Binder design against a mostly nonpolar helical face of EutR

The target was the HTH-type DNA-binding transcriptional activator EutR from Gammaproteobacteria, possibly just one domain of it. Its site presents leucines, isoleucines, a phenylalanine and a tryptophan, bordered by arginines and amides. The chemical problem is to cover that greasy surface while accommodating the polar groups beside it. All structures and changes in binding described here were computed, and none was measured.

Target sequence: MLDLCNQLHVSRRTLQNAFHAILGIGPNAWLKRIRLNAVRRELISPWSQSSTVKEAAMQWGFWHLGQFATDYQQLFAEKPSLTLHQRMRQWM

Starting binder, a 90-residue miniprotein: MSSKFEIVEELFREIRELYKKYRENRDINVKDLREYVAEQGSKLGGVDKKFDAFVALMKFAIIISKDDEDFEEFLQMIKDKMKKYIEKKS

Co-folded model of the target and the binder:
């Protein structure tokens, strides 16, 4: 977060205020959404080196797998295990 | 109203072009984005504090996004909010 503020030439307060005023969420919530998107892209991809939901989630910094699964399902309206299972059907 | 929406469309088209350049060369300076957006903002009824918030989010979208889909998702959200903001001002 601090390194991003330096690149943006804005204070952390300014960035947080912009996010809440315009989007109604914080910048950390958006960064988590980006990480969840990255996990989903990995679960779908037939070229992924991750063979389990756990491996994909941990690669993107999700160490609390119960909370990850809840957050993932809230964003994508499906469990991450279902996403991985559908990769096998879609690409086979 | 429709000309203001056209200005918004042009603005976001140019932000996409800046993103493509930034992705190719991370040394590209995004500092001038505020001046460019302020010029377009004067056409949209003036530059205010909420407009500065939009600029901060546009910079964030360009710098943080490493995947085109993430960038487009974020940029579309910002654009939708800007259109609604402009509607309320008119």
């Amino acid at each position: 977060m601090l390194d991003l503020c330096n690149q943006l030439h804005v204070s952390r307060r300014t960035l947080q205020n912009a996010f809440h005023a315009i989007l109604g969420i914080g910048p950390n919530a958006w960064l988590k959404r980006i990480r969840l998107n990255a996990v989903r892209r990995e679960l779908i991809s037939p070229w992924s080196q991750s063979s389990t939901v756990k491996e994909a989630a941990m690669q993107w910094g999700f160490w609390h797998l119960g909370q990850f699964a809840t957050d993932y399902q809230q964003l994508f309206a499906e469990k991450p295990s279902l996403t991985l299972h559908q990769r096998m059907r879609q690409w086979m | 109203m429709s000309s203001k929406f056209e200005i918004v469309e042009e603005l976001f088209r140019e932000i996409r072009e800046l993103y493509k350049k930034y992705r190719e060369n991370r040394d590209i300076n995004v500092k001038d984005l505020r001046e460019y957006v302020a010029e377009q903002g004067s056409k949209l009824g003036g530059v205010d504090k909420k407009f500065d918030a939009f600029v901060a989010l546009m910079k964030f979208a360009i710098i943080i996004s490493k995947d085109d889909e993430d960038f487009e998702e974020f940029l579309q959200m910002i654009k939708d909010k800007m259109k609604k903001y402009i509607e309320k001002k008119s």

The binder faced the site mainly with helices 3 and 4 and the loop between them. A script chose the substitutions, all in the binder, and each variant was built on and compared with the running best.

Lys59→Phe with Glu69→Ile reduced predicted binding sharply. The original side chains, in helices 3 and 4, only grazed the target's Leu8 and Arg41, respectively, and their replacements packed against those residues. Despite some new contacts elsewhere, the binder's Asp70 lost its hydrogen bond to target Asn37, and its Glu73 came off target Trp30. Removing an acid near an arginine may also have been costly.

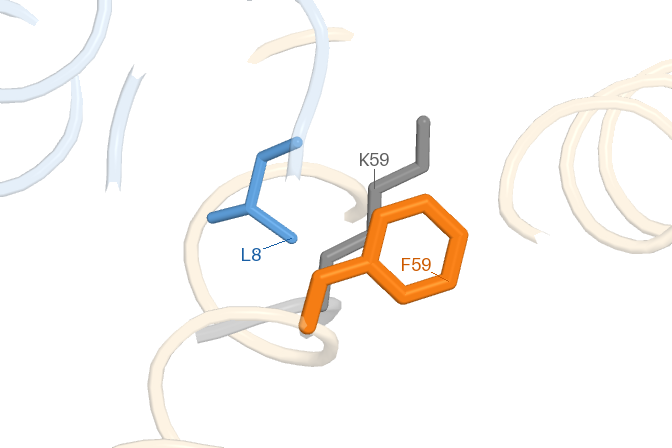
Lys59→Phe beside target Leu8, with the old side chain gray, the new one orange and target residues blue, as in every close-up. Dashes in these pictures mark polar contacts in a single prediction; the discussion ignores those that don't recur across predictions.

Ile64→Ala and Lys81→Arg improved predicted binding, and both were carried forward. Ala64, in helix 3, still touched target Leu4. In helix 4, lysine had simply rested on target Ile22, whereas arginine packed against Ile22 and Leu23 and hydrogen-bonded to the backbone of both. A guanidinium suits the exposed carbonyls at a helix end, which makes it the likelier contributor, though it was not tested alone.

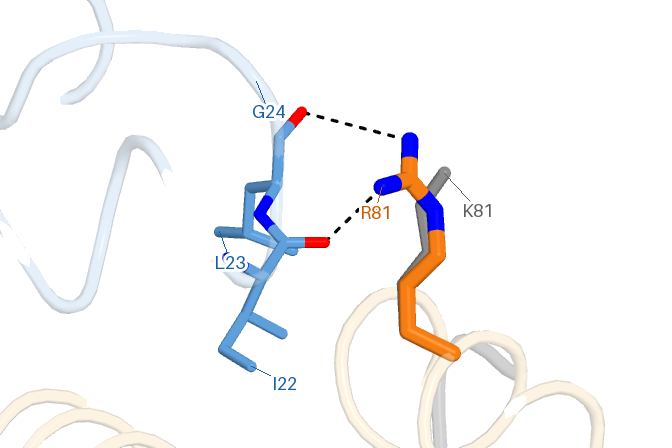
Lys81→Arg with target Ile22, Leu23 and Gly24.

Leu57→Trp plus Glu73→Tyr gave a far poorer predicted binder, with no reliable bound arrangement. Leu57, in helix 3, had nestled among the target's Ala18, Phe19, Ile22 and Leu23. Glu73 had lain on target Trp30, forming a salt bridge with Arg33 and a hydrogen bond with Asn37. Crowding by the indole or loss of the charge could be responsible.

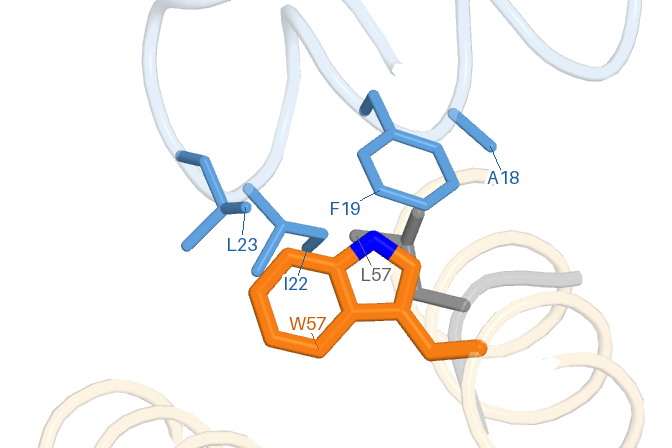
Leu57→Trp with target Ala18, Phe19, Ile22 and Leu23.

Lys50→Leu with Met77→Ala was expected to hurt binding. Leu50, in helix 3, met target Ile22 as lysine had. Met77, in helix 4, had covered target Leu23 and Trp30, which alanine hardly reached. The binder's Phe60 and Glu73 also left Trp30, and its Arg81 lost the hydrogen bond to Leu23, suggesting that the shorter side chain loosened the surrounding packing.

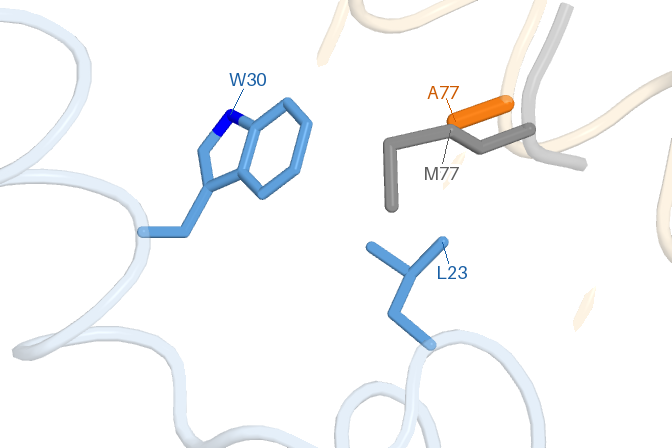
Met77→Ala with target Leu23 and Trp30.

Phe54→Arg, Leu57→Ile and Ile63→Pro together underperformed badly in silico, and the complex could not be modelled with confidence. All lay in helix 3, where Phe54 had touched target Ile22, Leu57 had filled its nonpolar patch, and Ile63 had met target Gln7 and Leu8. An added charge, a β-branched side chain and a helix-breaking proline are each plausible causes.

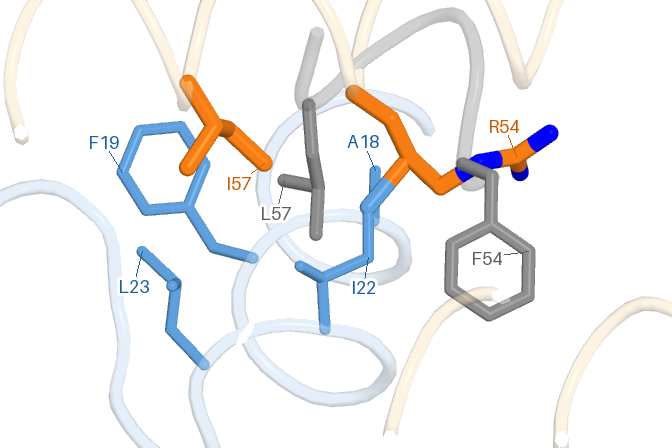
Leu57→Ile and Phe54→Arg with target Ala18, Phe19, Ile22 and Leu23.

Ala56→Thr and Asp67→His made a better predicted binder, which became the running best. In helix 3, threonine packed on target Ala18, which alanine had only brushed. In the loop, histidine stayed against target Arg41 but gave up the aspartate's salt bridge. That ion pair was evidently dispensable in this combination, perhaps because the binder's Asp70 also paired with Arg41.

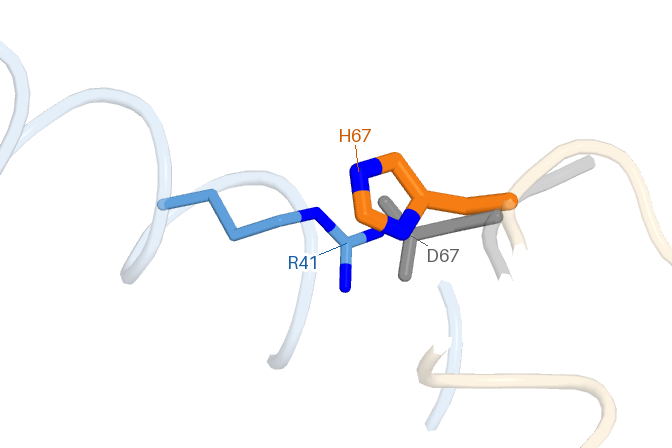
Asp67→His beside target Arg41.

Lys50→Leu, His67→Glu and Met77→Ala were predicted to impair binding. Leu50 kept the contact with target Ile22, and Glu67 lay against target Arg41 without forming a salt bridge. Ala77 scarcely reached target Leu23 and lost Trp30, as did the binder's Phe60. This again pointed to a need for bulk at 77, although Leu50 accompanied the alanine both times.

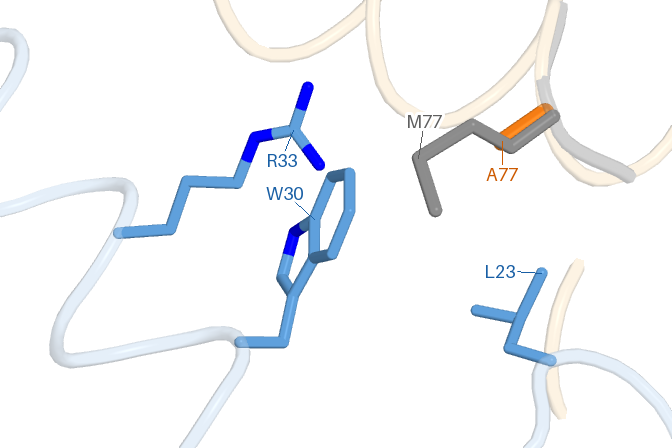
Met77→Ala with target Leu23, Trp30 and Arg33.

With Lys59→Arg, Phe74→Tyr and Arg81→Glu, predicted binding was reduced. Arg59 gained packing and a backbone hydrogen bond at target Leu8. Tyr74, in helix 4, kept the phenylalanine's contacts with target Phe19, Leu23 and Trp30, but brought a hydroxyl into nonpolar surroundings. Glu81 retained only packing on target Ile22, consistent with a carboxylate's inability to donate hydrogen bonds to backbone carbonyls.

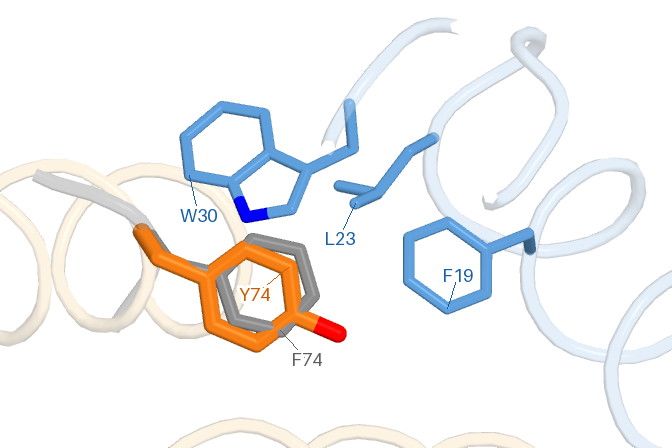
Phe74→Tyr with target Phe19, Leu23 and Trp30.

Leu57→Met with Phe60→Leu underperformed in silico. Methionine preserved the leucine's contacts. Phe60, in helix 3, had spanned the target's Leu4, Leu8, Leu15, Phe19 and Trp30, and leucine fell short of Leu15 and Trp30. The binder's Ala64 and Arg81 also lost their hold on target Leu4 and Leu23, respectively. The smaller residue at 60 probably underfilled this broad pocket.

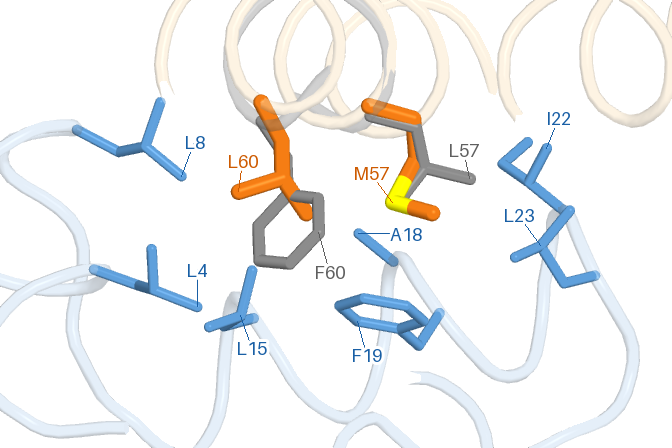
Phe60→Leu and Leu57→Met with target Leu4, Leu8, Leu15, Ala18, Phe19, Ile22 and Leu23.

Lys31→Thr and Leu57→Phe were expected to hurt binding severely. The shortened residue 31, in helix 2, lost a marginal contact with target His9. Phe57 touched the same target residues as leucine, but the binder's Phe60 no longer reached target Leu15. The ring may have displaced its neighbour, though these small contact changes hardly explain so large a drop.

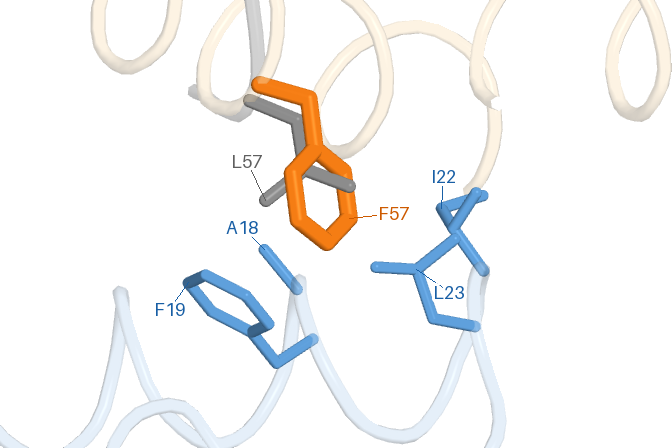
Leu57→Phe with target Ala18, Phe19, Ile22 and Leu23.

Tyr22→Gln with Phe74→Ser yielded a poorer predicted binder. Residue 22, in the binder's helix 1, gave up a glancing contact with target Gln7. Ser74 touched and hydrogen-bonded to target Trp30 but abandoned Phe19 and Leu23, and the binder's Phe60 lost target Leu15. The hydrogen bond was apparently poor compensation for the ring's nonpolar surface.

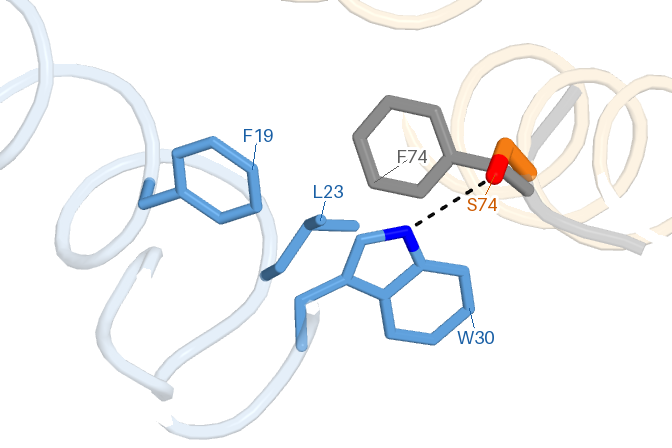
Phe74→Ser with target Phe19, Leu23 and Trp30.

Predicted binding fell with Met77→Asp and Arg81→Ile. Aspartate exchanged the methionine's packing on target Leu23 and Trp30 for a salt bridge with Arg33. Isoleucine still packed on target Ile22 and Leu23 but could not hydrogen-bond to their backbone. Either loss could have outweighed the new ion pair.

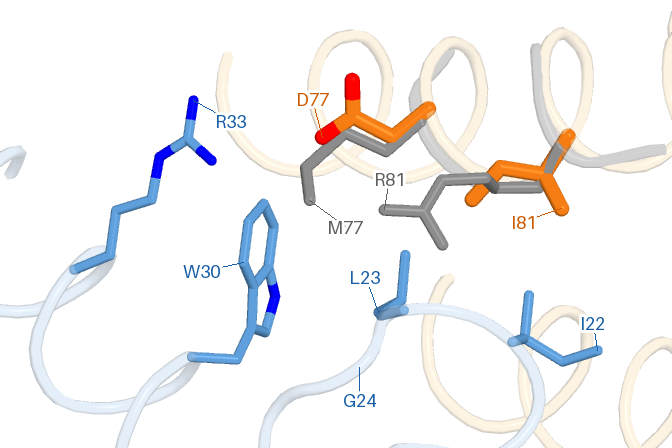
Arg81→Ile and Met77→Asp with target Ile22, Leu23, Gly24, Trp30 and Arg33.

Phe54→Tyr, Ile63→Ala and Asp70→Glu were predicted to impair binding greatly. Tyr54 stayed on target Ile22, while Ala63 only skimmed the Gln7 and Leu8 that isoleucine had covered. Glu70, in helix 4, kept its packing on target Ile34 and its salt bridge with Arg41 but lost the hydrogen bond to Asn37, suggesting that the acid's length matters. The binder's Phe60 also left target Trp30, and new contacts from its Tyr22 and Thr56 did not compensate.

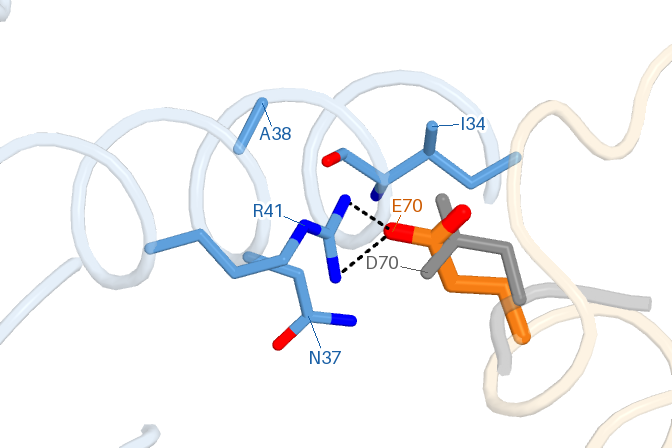
Asp70→Glu with target Ile34, Asn37, Ala38 and Arg41.

Leu57→Pro and Asp70→Ala produced a much poorer predicted binder, without a credible docked structure. Proline probably distorted helix 3 where leucine had met target Ala18, Phe19, Ile22 and Leu23. Alanine, meanwhile, could not reproduce the aspartate's polar bonds to target Asn37 and Arg41.

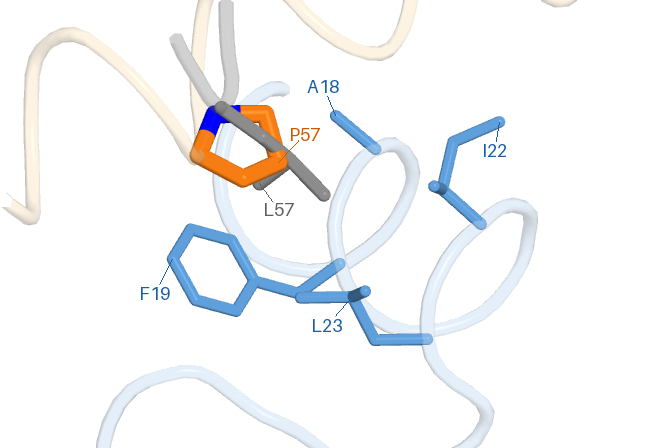
Leu57→Pro with target Ala18, Phe19, Ile22 and Leu23.

Ala53→His, Ile63→Val and Ser65→His outperformed the running best in silico and were all kept. In helix 3, His53 extended the alanine's footprint on target Ala18 and Ile22 to Asn17 and Ala21, while Val63 retained Gln7 and Leu8. In the loop, where serine had made no lasting contact, His65 packed on target Trp30 and Ile34 and hydrogen-bonded to Trp30. The binder's Thr56 also reached target Leu15. Flat yet polar imidazoles plausibly suit these edges, though neither was tested separately.

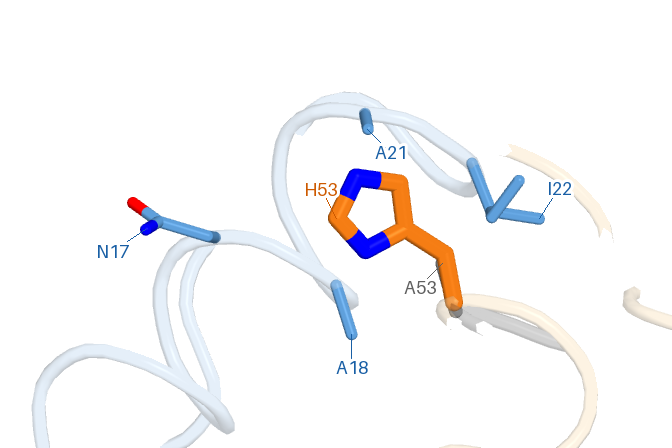
Ala53→His with target Asn17, Ala18, Ala21 and Ile22.

His53→Ala, Thr56→Phe and Phe60→Trp lowered predicted binding. The larger rings kept their predecessors' contacts, with Phe56 adding target Val10 and Trp60 adding target Leu4. However, Ala53 relinquished target Asn17 and Ala21, and the binder's Val63 lost target Gln7. Lost coverage at the edge or crowding in the centre could account for the result.

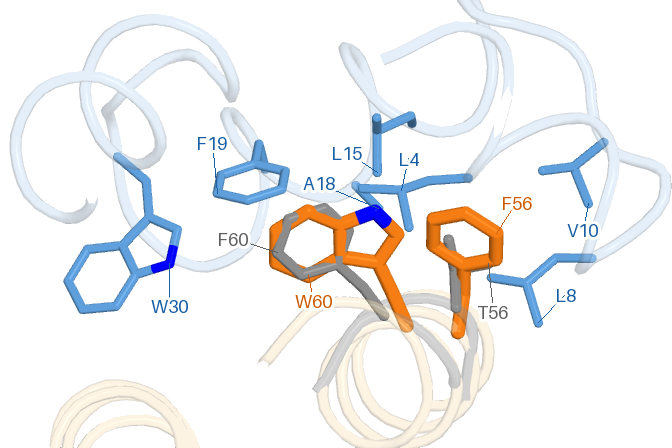
Phe60→Trp and Thr56→Phe with target Leu4, Leu8, Val10, Leu15, Ala18, Phe19 and Trp30.

Phe54→Trp with Met77→Leu left predicted binding essentially unchanged and was not adopted. Trp54 rested on target Ile22 as phenylalanine had, and Leu77 held target Leu23 but not Trp30. The binder's Ile78 gained a contact with Leu23, while its His65 stopped packing on Trp30, so gains and losses may have balanced.

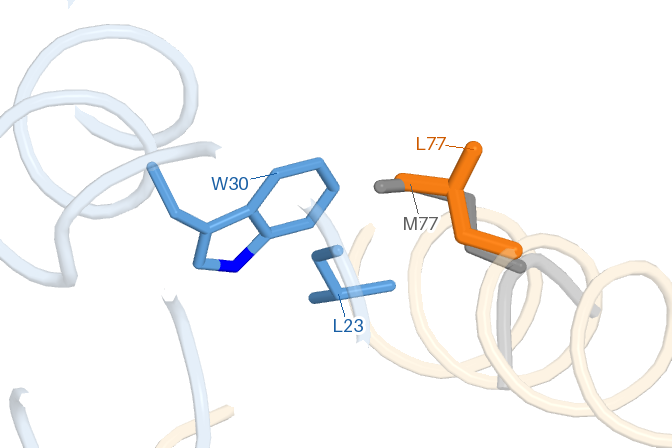
Met77→Leu with target Leu23 and Trp30.

The best design overall combined Ala53→His, Ala56→Thr, Ile63→Val, Ile64→Ala, Ser65→His, Asp67→His and Lys81→Arg. It was a far better predicted binder than the start, with a confidently modelled interface.

Final sequence: MSSKFEIVEELFREIRELYKKYRENRDINVKDLREYVAEQGSKLGGVDKKFDHFVTLMKFAIVAHKHDEDFEEFLQMIKDRMKKYIEKKS

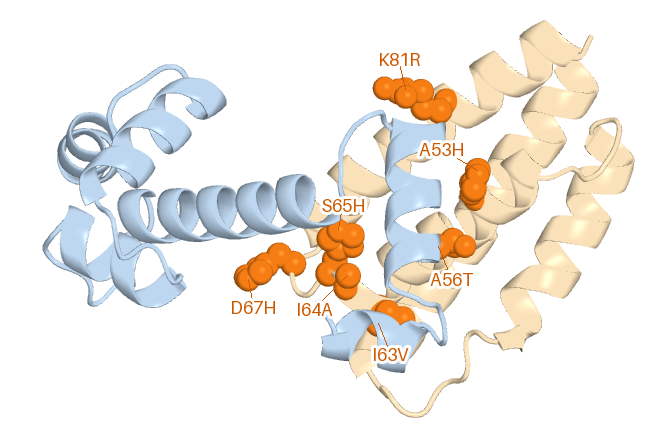
The whole final complex, with the target pale blue, the binder pale orange and side chains that differ from the start as orange spheres.

Substitutions always came in groups, so preferences at single positions are inferences. The predictions favor a nonpolar centre made of the binder's Leu57, Phe60, Phe74 and a sizeable hydrophobe at 77, methionine or perhaps leucine, covering the target's Leu15, Phe19, Ile22, Leu23 and Trp30. Every variant replacing Leu57, Phe60 or Phe74 fared worse, even when the replacement was bigger. Nearby, the models favor threonine at binder position 56 and an aromatic at 54, and they accept valine at 63 and alanine at 64.

At the rim, they favor histidines at binder positions 53, 65 and 67, and Arg81 to hydrogen-bond with the target backbone at Ile22. The binder's Asp70 and Glu73 supply acids for target Arg41 and Arg33, and both engage Asn37. The predictions argue against proline in helix 3, large rings at 57, small or polar residues at 74 and 77, and trading nonpolar packing for an isolated hydrogen bond or salt bridge.